Client: What chemical problem does this site on the Nocardia copper-binding protein pose for an antibody?

Consultant: It is mostly loops, with a little helix, and it mixes charges of both signs with small polar residues and hydrophobic patches. A binder has to cover the greasy parts while finding partners for the polar groups it takes out of water.

Client: Here is the target: MTPRRGWGTKRQALTTLAALSALALAACSSGGGDPGAATDRESAITSSPGNSTQIAVSENEFSINIANPPSTAGAYTFVVENSGSVSHDLAIEGPGVESRRTPRIERGESGELAVDLEPGTYTLWCSVGNHRELGMSTEIIVS

And here is the starting antibody Fv: VH: QVQLVQSGAEVKKPGASVKVSCKASGYTFTDYIIHWVRQAPGQGLEWMGYIYPFNDATKYNEKFRGKATMTSDTSASTAYMELSSLRSDDTAVYYCARYDLEIVAMDYWGQGTTVTVSS VL: DIVMTQSPSTLSASVGDRVTITCKASQDIKSYLAWYQQKPGKAPKLLISDASTLQSGVPSRFSGSGSGTEFTLTISSLQPDDFATYFCQQNLTLQGTFGQGTKLEIK

Co-folded model of the target and the binder:
Amino acid sequence: MTPRRGWGTKRQALTTLAALSALALAACSSGGGDPGAATDRESAITSSPGNSTQIAVSENEFSINIANPPSTAGAYTFVVENSGSVSHDLAIEGPGVESRRTPRIERGESGELAVDLEPGTYTLWCSVGNHRELGMSTEIIVS
Amino acid sequence: QVQLVQSGAEVKKPGASVKVSCKASGYTFTDYIIHWVRQAPGQGLEWMGYIYPFNDATKYNEKFRGKATMTSDTSASTAYMELSSLRSDDTAVYYCARYDLEIVAMDYWGQGTTVTVSS
Amino acid sequence: DIVMTQSPSTLSASVGDRVTITCKASQDIKSYLAWYQQKPGKAPKLLISDASTLQSGVPSRFSGSGSGTEFTLTISSLQPDDFATYFCQQNLTLQGTFGQGTKLEIK
Repeated sequence: MTPRRGWGTKRQALTTLAALSALALAACSSGGGDPGAATDRESAITSSPGNSTQIAVSENEFSINIANPPSTAGAYTFVVENSGSVSHDLAIEGPGVESRRTPRIERGESGELAVDLEPGTYTLWCSVGNHRELGMSTEIIVS
Repeated sequence: QVQLVQSGAEVKKPGASVKVSCKASGYTFTDYIIHWVRQAPGQGLEWMGYIYPFNDATKYNEKFRGKATMTSDTSASTAYMELSSLRSDDTAVYYCARYDLEIVAMDYWGQGTTVTVSS
Repeated sequence: DIVMTQSPSTLSASVGDRVTITCKASQDIKSYLAWYQQKPGKAPKLLISDASTLQSGVPSRFSGSGSGTEFTLTISSLQPDDFATYFCQQNLTLQGTFGQGTKLEIK
């Protein structure tokens, strides 16, 4: 039996994370939410409203796009949308962060990764298949 | 059942063109890259290029740039390869193959299309 | 450009023999190597991906090993159905370069 593709936690039903413009608004789930509607939809935002900065990441074949990468130390949640046709993930390594990654993110779905970043250089990549070698690797510099 | 069915054998004269089709079934066509591989009589496998139907991205082996043109029709789940300005040394079997980006291999192959170029 | 070199080019063996085919890459390709079997007049068939992962339906007498620049395909007890040509292929890049092939013939 070959495929060693562990399929960890089932992804929530196709929650397409609309490319949210970085607006100063309450945490949102699909279709936009109000702050008072703390339903299970609100779990699509960071673990701690107002305590961590959300970083939107978009992945496809074969790029990792971060429009507003972290630049200062602090608590961040990477919200990773798979806009491609195959599975992706996001892994990160650097100061104080050792081989952290999202679960596998199926096409059209999103995943989150909460990390505390220290000053230094971090490498982010997709660990699925050979995607890193195909171009899914990038660096961010935190000061 | 994943299946790639190619168009039939072709006999051409030097200078002509040929367009080989590769119809896919049993899977989501846009989720996989289609490679084209040739095999001259008695020879090994030679990678020619690919098309990714998801975004129509192509890449060619430099040997075949300008010779081969790879396209796809997502509504028909079909990939095409056109060879132009045929010469006798273009005589070969041409395969399409599905490439799985997660197992990182060509997991299903078409049956091959024999193209014969003779005067 | 990544060059894949197979050896031997031709291998004569008898049913029941253990055979080994090697494939060398001109640069580190990690584990991104596939092995294919091709019988006369037929399309290639994927045997092994990721250097050592056996594909569904491939007999357990086939195994692959190696990483980096040197890889092997082993058939532990050769059967009549195994006389064919074998190709390795690098998949570090989408420009999937093949070795020149190893023809396995009956002795």

Consultant: I call the antibody's heavy chain HC and its light chain LC, and number each sequentially rather than by an antibody scheme. All the structures and outcomes we discuss are computed predictions, with no measurement behind them.

Client: Is the first mutation, LC Y32F, deleterious to binding of the target?

Consultant: No, it is predicted to be advantageous, and this design becomes the running best. In CDR-L1, LC Tyr32 lies against target Asn130 and Glu133 and hydrogen-bonds to the backbone of target Gly129. Phenylalanine gives up that bond but rests against all three residues. The ring seems to do the useful work, and the hydroxyl may not repay the cost of leaving water.

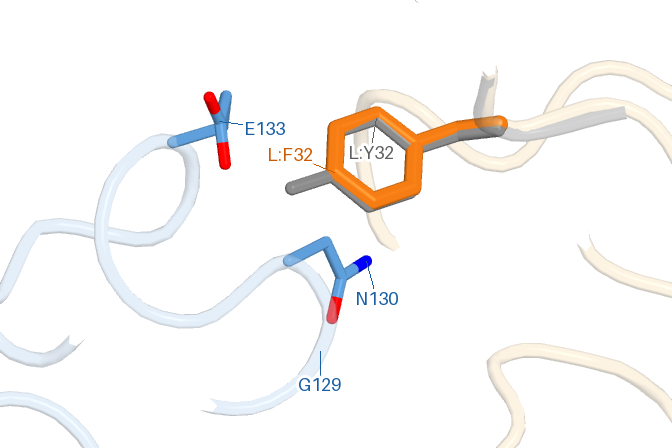
LC Y32F is shown with the old side chain in gray, the new one in orange, and target Gly129, Asn130 and Glu133 in blue. Each close-up shows one of several predicted models, with close polar atoms joined by dashes; some don't hold up in repeat predictions, and the text doesn't count them.

Client: Is LC N91H a neutral change as far as binding goes?

Consultant: Yes, it is modelled as about neutral, so the running best keeps asparagine. This CDR-L3 position hydrogen-bonds to target Asn130 through its own backbone, which histidine does too. Elsewhere, HC Glu102 picks up packing and a salt bridge with target Arg5, with no evident net benefit.

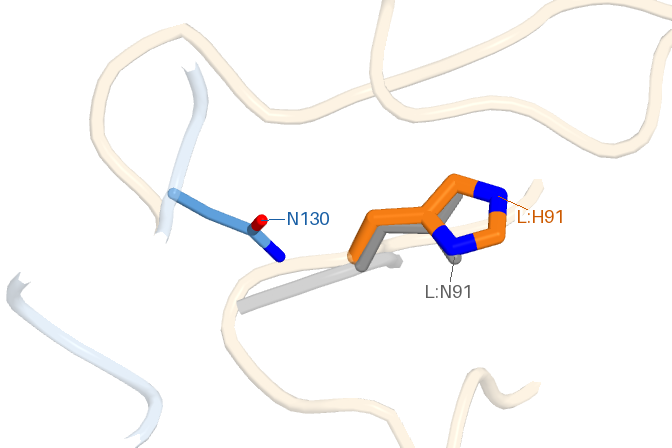
LC N91H is shown beside target Asn130.

Client: If the running best acquires HC L101Y, which direction would binding move?

Consultant: Steeply downward, by the prediction. HC Leu101, in CDR-H3, nestles against target Phe62 and Val86 while its backbone hydrogen-bonds to target His131. Tyrosine touches all three but loses the hydrogen bond. The antibody shifts, and neighbouring HC Glu102 loses its hold on target Val128 and the Ser87 backbone. The ring is probably too bulky for this patch.

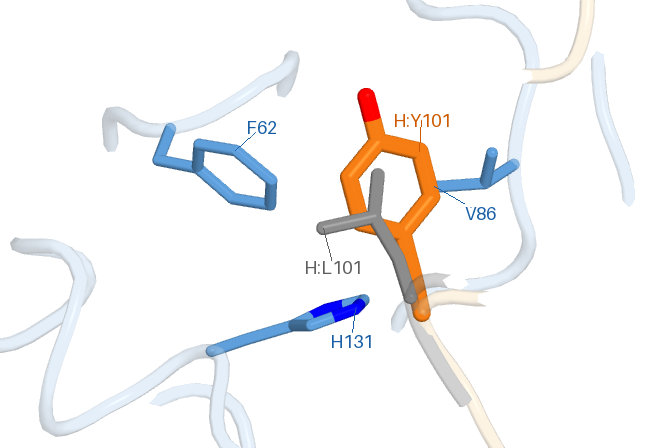
HC L101Y is shown with target Phe62, Val86 and His131.

Client: Is HC L101F deleterious to binding?

Consultant: Yes, it is predicted to be severely deleterious, and leucine stays. Phenylalanine still meets target Phe62 and Val86, but the bond to His131 goes, the pose moves, and HC Glu102 loses the same contacts. Since this happens with or without a hydroxyl, the likely trouble is a large, flat ring replacing a compact, branched side chain.

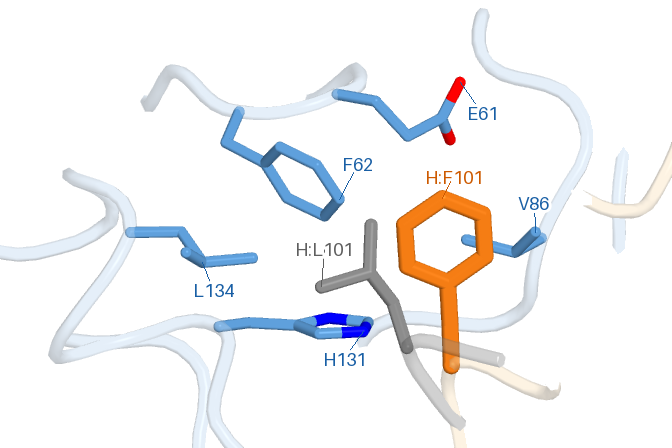
HC L101F is shown among target Glu61, Phe62, Val86, His131 and Leu134.

Client: Is HC E102Y neutral for binding?

Consultant: No, it is computed to be highly detrimental. In the running best, HC Glu102 of CDR-H3 forms a salt bridge with target Arg104, hydrogen-bonds to the side chain and backbone of target Ser87, and leans on target Val128. Tyrosine keeps the Val128 contact and both touches and hydrogen-bonds to Arg104, but the charge pairing and the Ser87 bonds vanish. A neutral phenol appears to be a poor substitute for a carboxylate here.

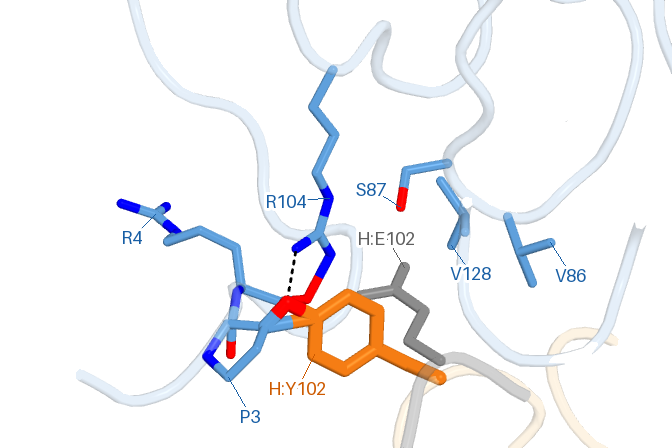
HC E102Y is shown with nearby target residues, including Ser87, Arg104 and Val128.

Client: Suppose the next step introduces HC T28N. Which way would binding go?

Consultant: Probably nowhere; the prediction stays flat and threonine is kept. Either residue at this CDR-H1 position only grazes target Arg107, so exchanging one small polar side chain for another has little to act on.

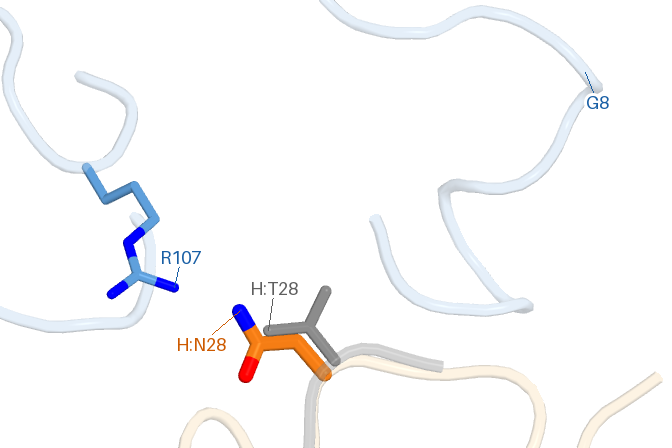
HC T28N is shown with target Gly8 and Arg107.

Client: Does LC L92R harm binding?

Consultant: No, it is expected to be neutral, and it is not carried forward. LC Leu92, in CDR-L3, sits against target Glu133. Arginine preserves that contact and adds a salt bridge, while LC Lys30 also settles against the same glutamate. Perhaps the cost of desolvating and ordering a long, charged side chain cancels the attraction.

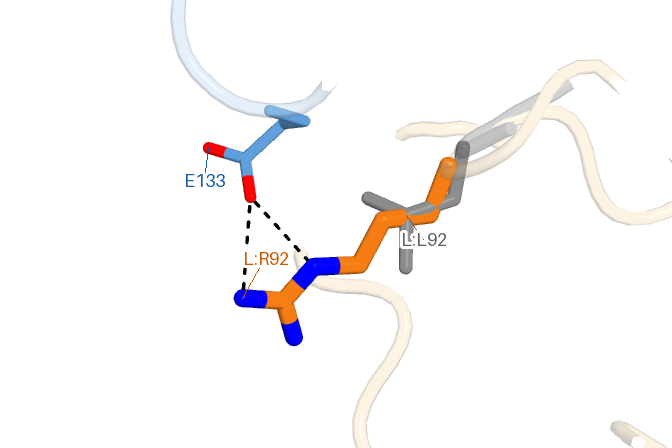
LC L92R is shown beside target Glu133.

Client: As far as binding goes, is HC Y52N neutral?

Consultant: No, it is predicted to be very detrimental. HC Tyr52, in CDR-H2, lies along target Glu61 and hydrogen-bonds to both Glu61 and Ser85. Asparagine makes no lasting contact, the antibody repositions, and HC Glu102 loses its bond to the target Ser87 backbone. An amide can form hydrogen bonds, but this one presumably cannot reach the partners.

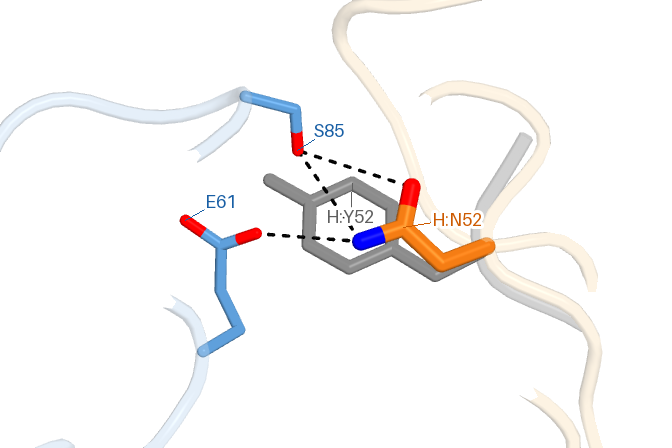
HC Y52N is shown with target Glu61 and Ser85.

Client: Where would binding move if the running best took on LC F32M?

Consultant: Downward, according to the prediction, so phenylalanine stays. Its ring spans target Gly129, Asn130 and Glu133, whereas methionine touches only Asn130. Together with the first step, this suggests that the position benefits from a broad aromatic face, beyond simple hydrophobicity.

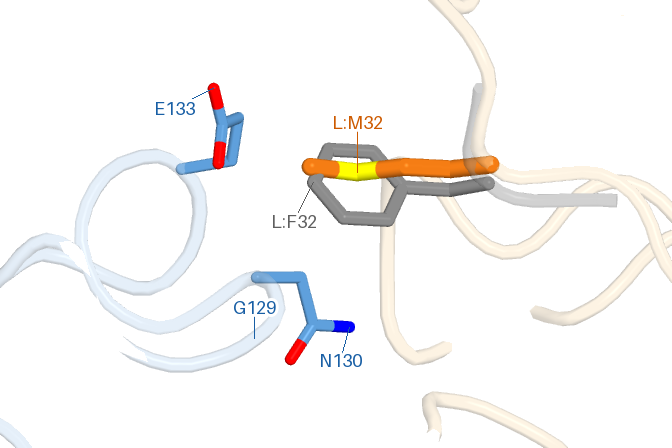
LC F32M is shown with target Gly129, Asn130 and Glu133.

Client: Is HC E102W deleterious to binding of the target?

Consultant: Yes, strongly so in the prediction. The variant cannot be placed reliably on the target, so its contacts offer no explanation. Tryptophan is large and lacks the carboxylate that engages target Arg104 and Ser87, so it plausibly shares tyrosine's difficulty. Glutamate is retained.

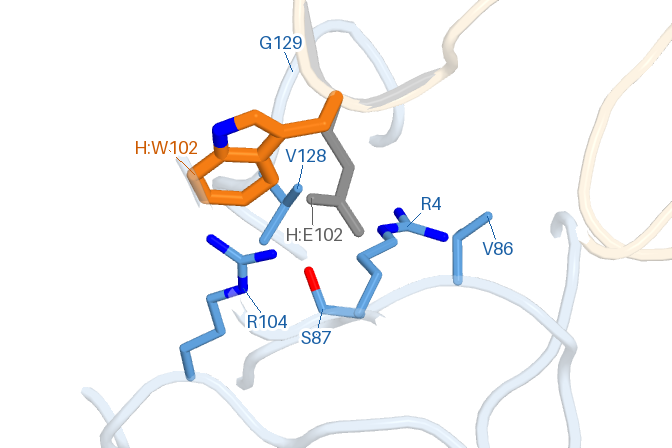
HC E102W is laid onto the earlier design's pose, near target residues including Ser87, Arg104 and Val128.

Client: Would HC Y52D leave binding unchanged?

Consultant: No, the modelled loss is large. Aspartate keeps none of tyrosine's contacts with target Glu61 and Ser85, the pose changes, and HC Phe54 comes away from target Gly84. Repulsion from Glu61 could contribute, but neutral asparagine also fares badly, so the missing ring and reach are the simpler explanation.

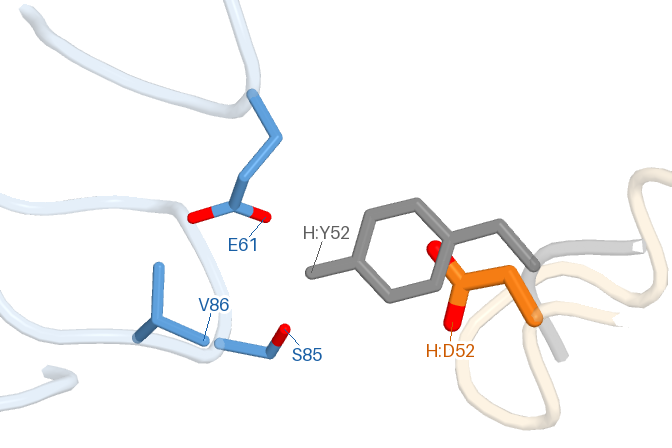
HC Y52D is shown with target Glu61, Ser85 and Val86.

Client: With LC S56Y added to the running best, which direction would binding take?

Consultant: Most likely neither; it is computed to stay level, and serine remains. Neither residue at this CDR-L2 position engages the target consistently, so the added ring apparently finds nothing to hold.

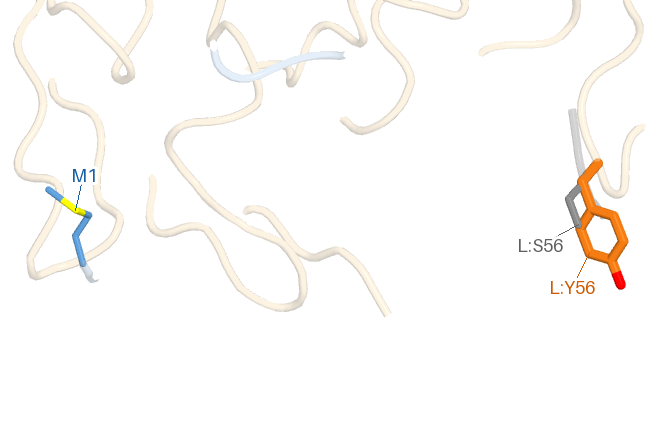
LC S56Y is shown with target Met1.

Client: Is HC Y99N damaging to binding?

Consultant: Yes, it is predicted to be very damaging. HC Tyr99, in CDR-H3, hydrogen-bonds to target Asn130, while its shorter replacement has no stable partner on the target. The antibody sits differently, and a new bond from the LC Leu92 backbone to Asn130 does not make up the loss. The tyrosine may also help brace its own loop.

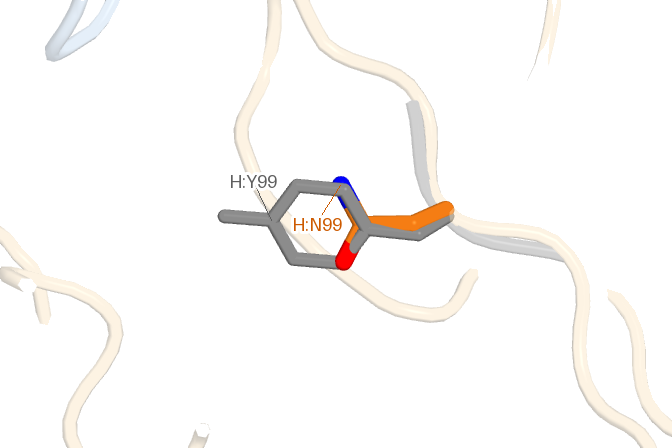
HC Y99N is shown with the old binder laid onto the new pose and no target residue close enough to draw.

Client: Is HC F54G a neutral mutation for binding?

Consultant: No, it is modelled as detrimental, and the running best stands. HC Phe54, in CDR-H2, covers target Gly84 and Ser85, and glycine has no side chain to do so. As the pose shifts, HC Tyr52 loses its hydrogen bonds to target Glu61 and Ser85 and HC Leu101 leaves target Val86, although HC Glu102 gains packing against target Ser87. The ring seems to help keep other contacts aligned.

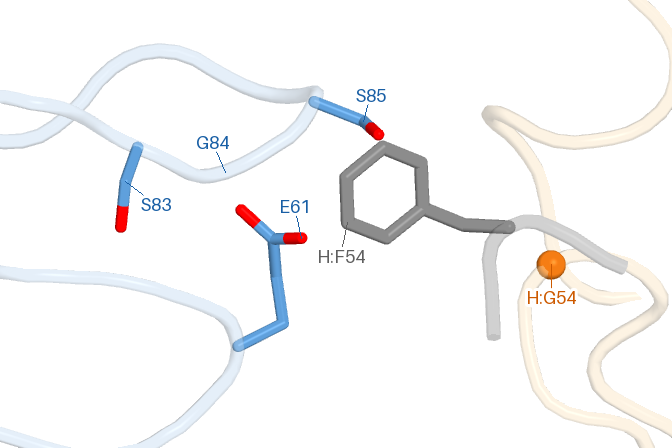
HC F54G is shown with target Glu61, Ser83, Gly84 and Ser85.

Client: If the running best acquires HC D31Q, which way would binding move?

Consultant: Upward, by the prediction, making this the new running best. HC Asp31, in CDR-H1, forms a salt bridge with target Arg107. Glutamine gives up the charge pairing, but lies against both Arg107 and Ser85 and hydrogen-bonds to the Ser85 backbone. Its extra length and its amide, which can donate a hydrogen bond, probably suit this loop better.

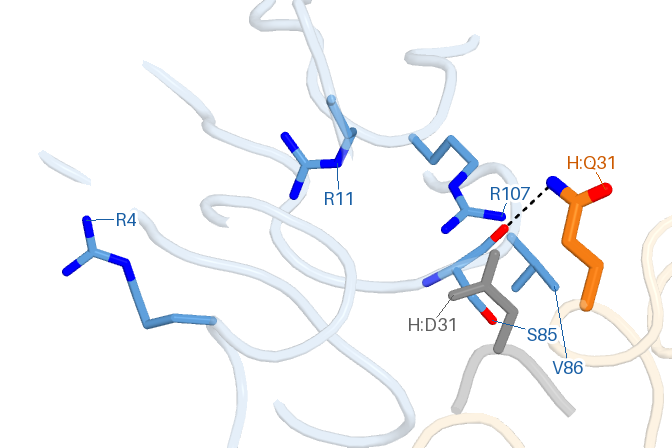
HC D31Q is shown with nearby target residues, including Ser85, Val86 and Arg107.

Client: Which design is best overall?

Consultant: The one carrying LC Y32F + HC D31Q. It is predicted to bind far better than the start, with moderate confidence in the modelled interface.

Its sequence is: VH: QVQLVQSGAEVKKPGASVKVSCKASGYTFTQYIIHWVRQAPGQGLEWMGYIYPFNDATKYNEKFRGKATMTSDTSASTAYMELSSLRSDDTAVYYCARYDLEIVAMDYWGQGTTVTVSS VL: DIVMTQSPSTLSASVGDRVTITCKASQDIKSFLAWYQQKPGKAPKLLISDASTLQSGVPSRFSGSGSGTEFTLTISSLQPDDFATYFCQQNLTLQGTFGQGTKLEIK

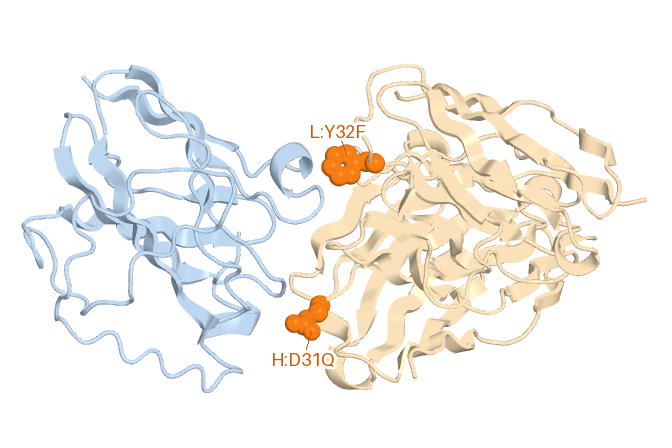
The whole final complex is shown with the target in pale blue, the binder in pale orange, and the LC Y32F + HC D31Q side chains as orange spheres.

Client: So what does this target want from a binder?

Consultant: In CDR-H3, the predictions favor compact, aliphatic HC Leu101 against target Phe62 and Val86, acidic HC Glu102 facing target Arg104, and HC Tyr99 reaching target Asn130. Around target Ser85, they favor the ring and hydroxyl of HC Tyr52, which also engages target Glu61, the aromatic cover of HC Phe54, and the neutral amide of HC Gln31. Over target Gly129, Asn130 and Glu133, they prefer the plain ring of LC Phe32.

They argue against aromatics at HC 101 or 102, small replacements for the rings at HC 52, 54 or 99, and flexible methionine at LC 32. The mutations tried at HC 28 and LC 56, 91 and 92 make little difference. Away from target Arg104, the predictions seem to favor a close fit to the loops over additional salt bridges.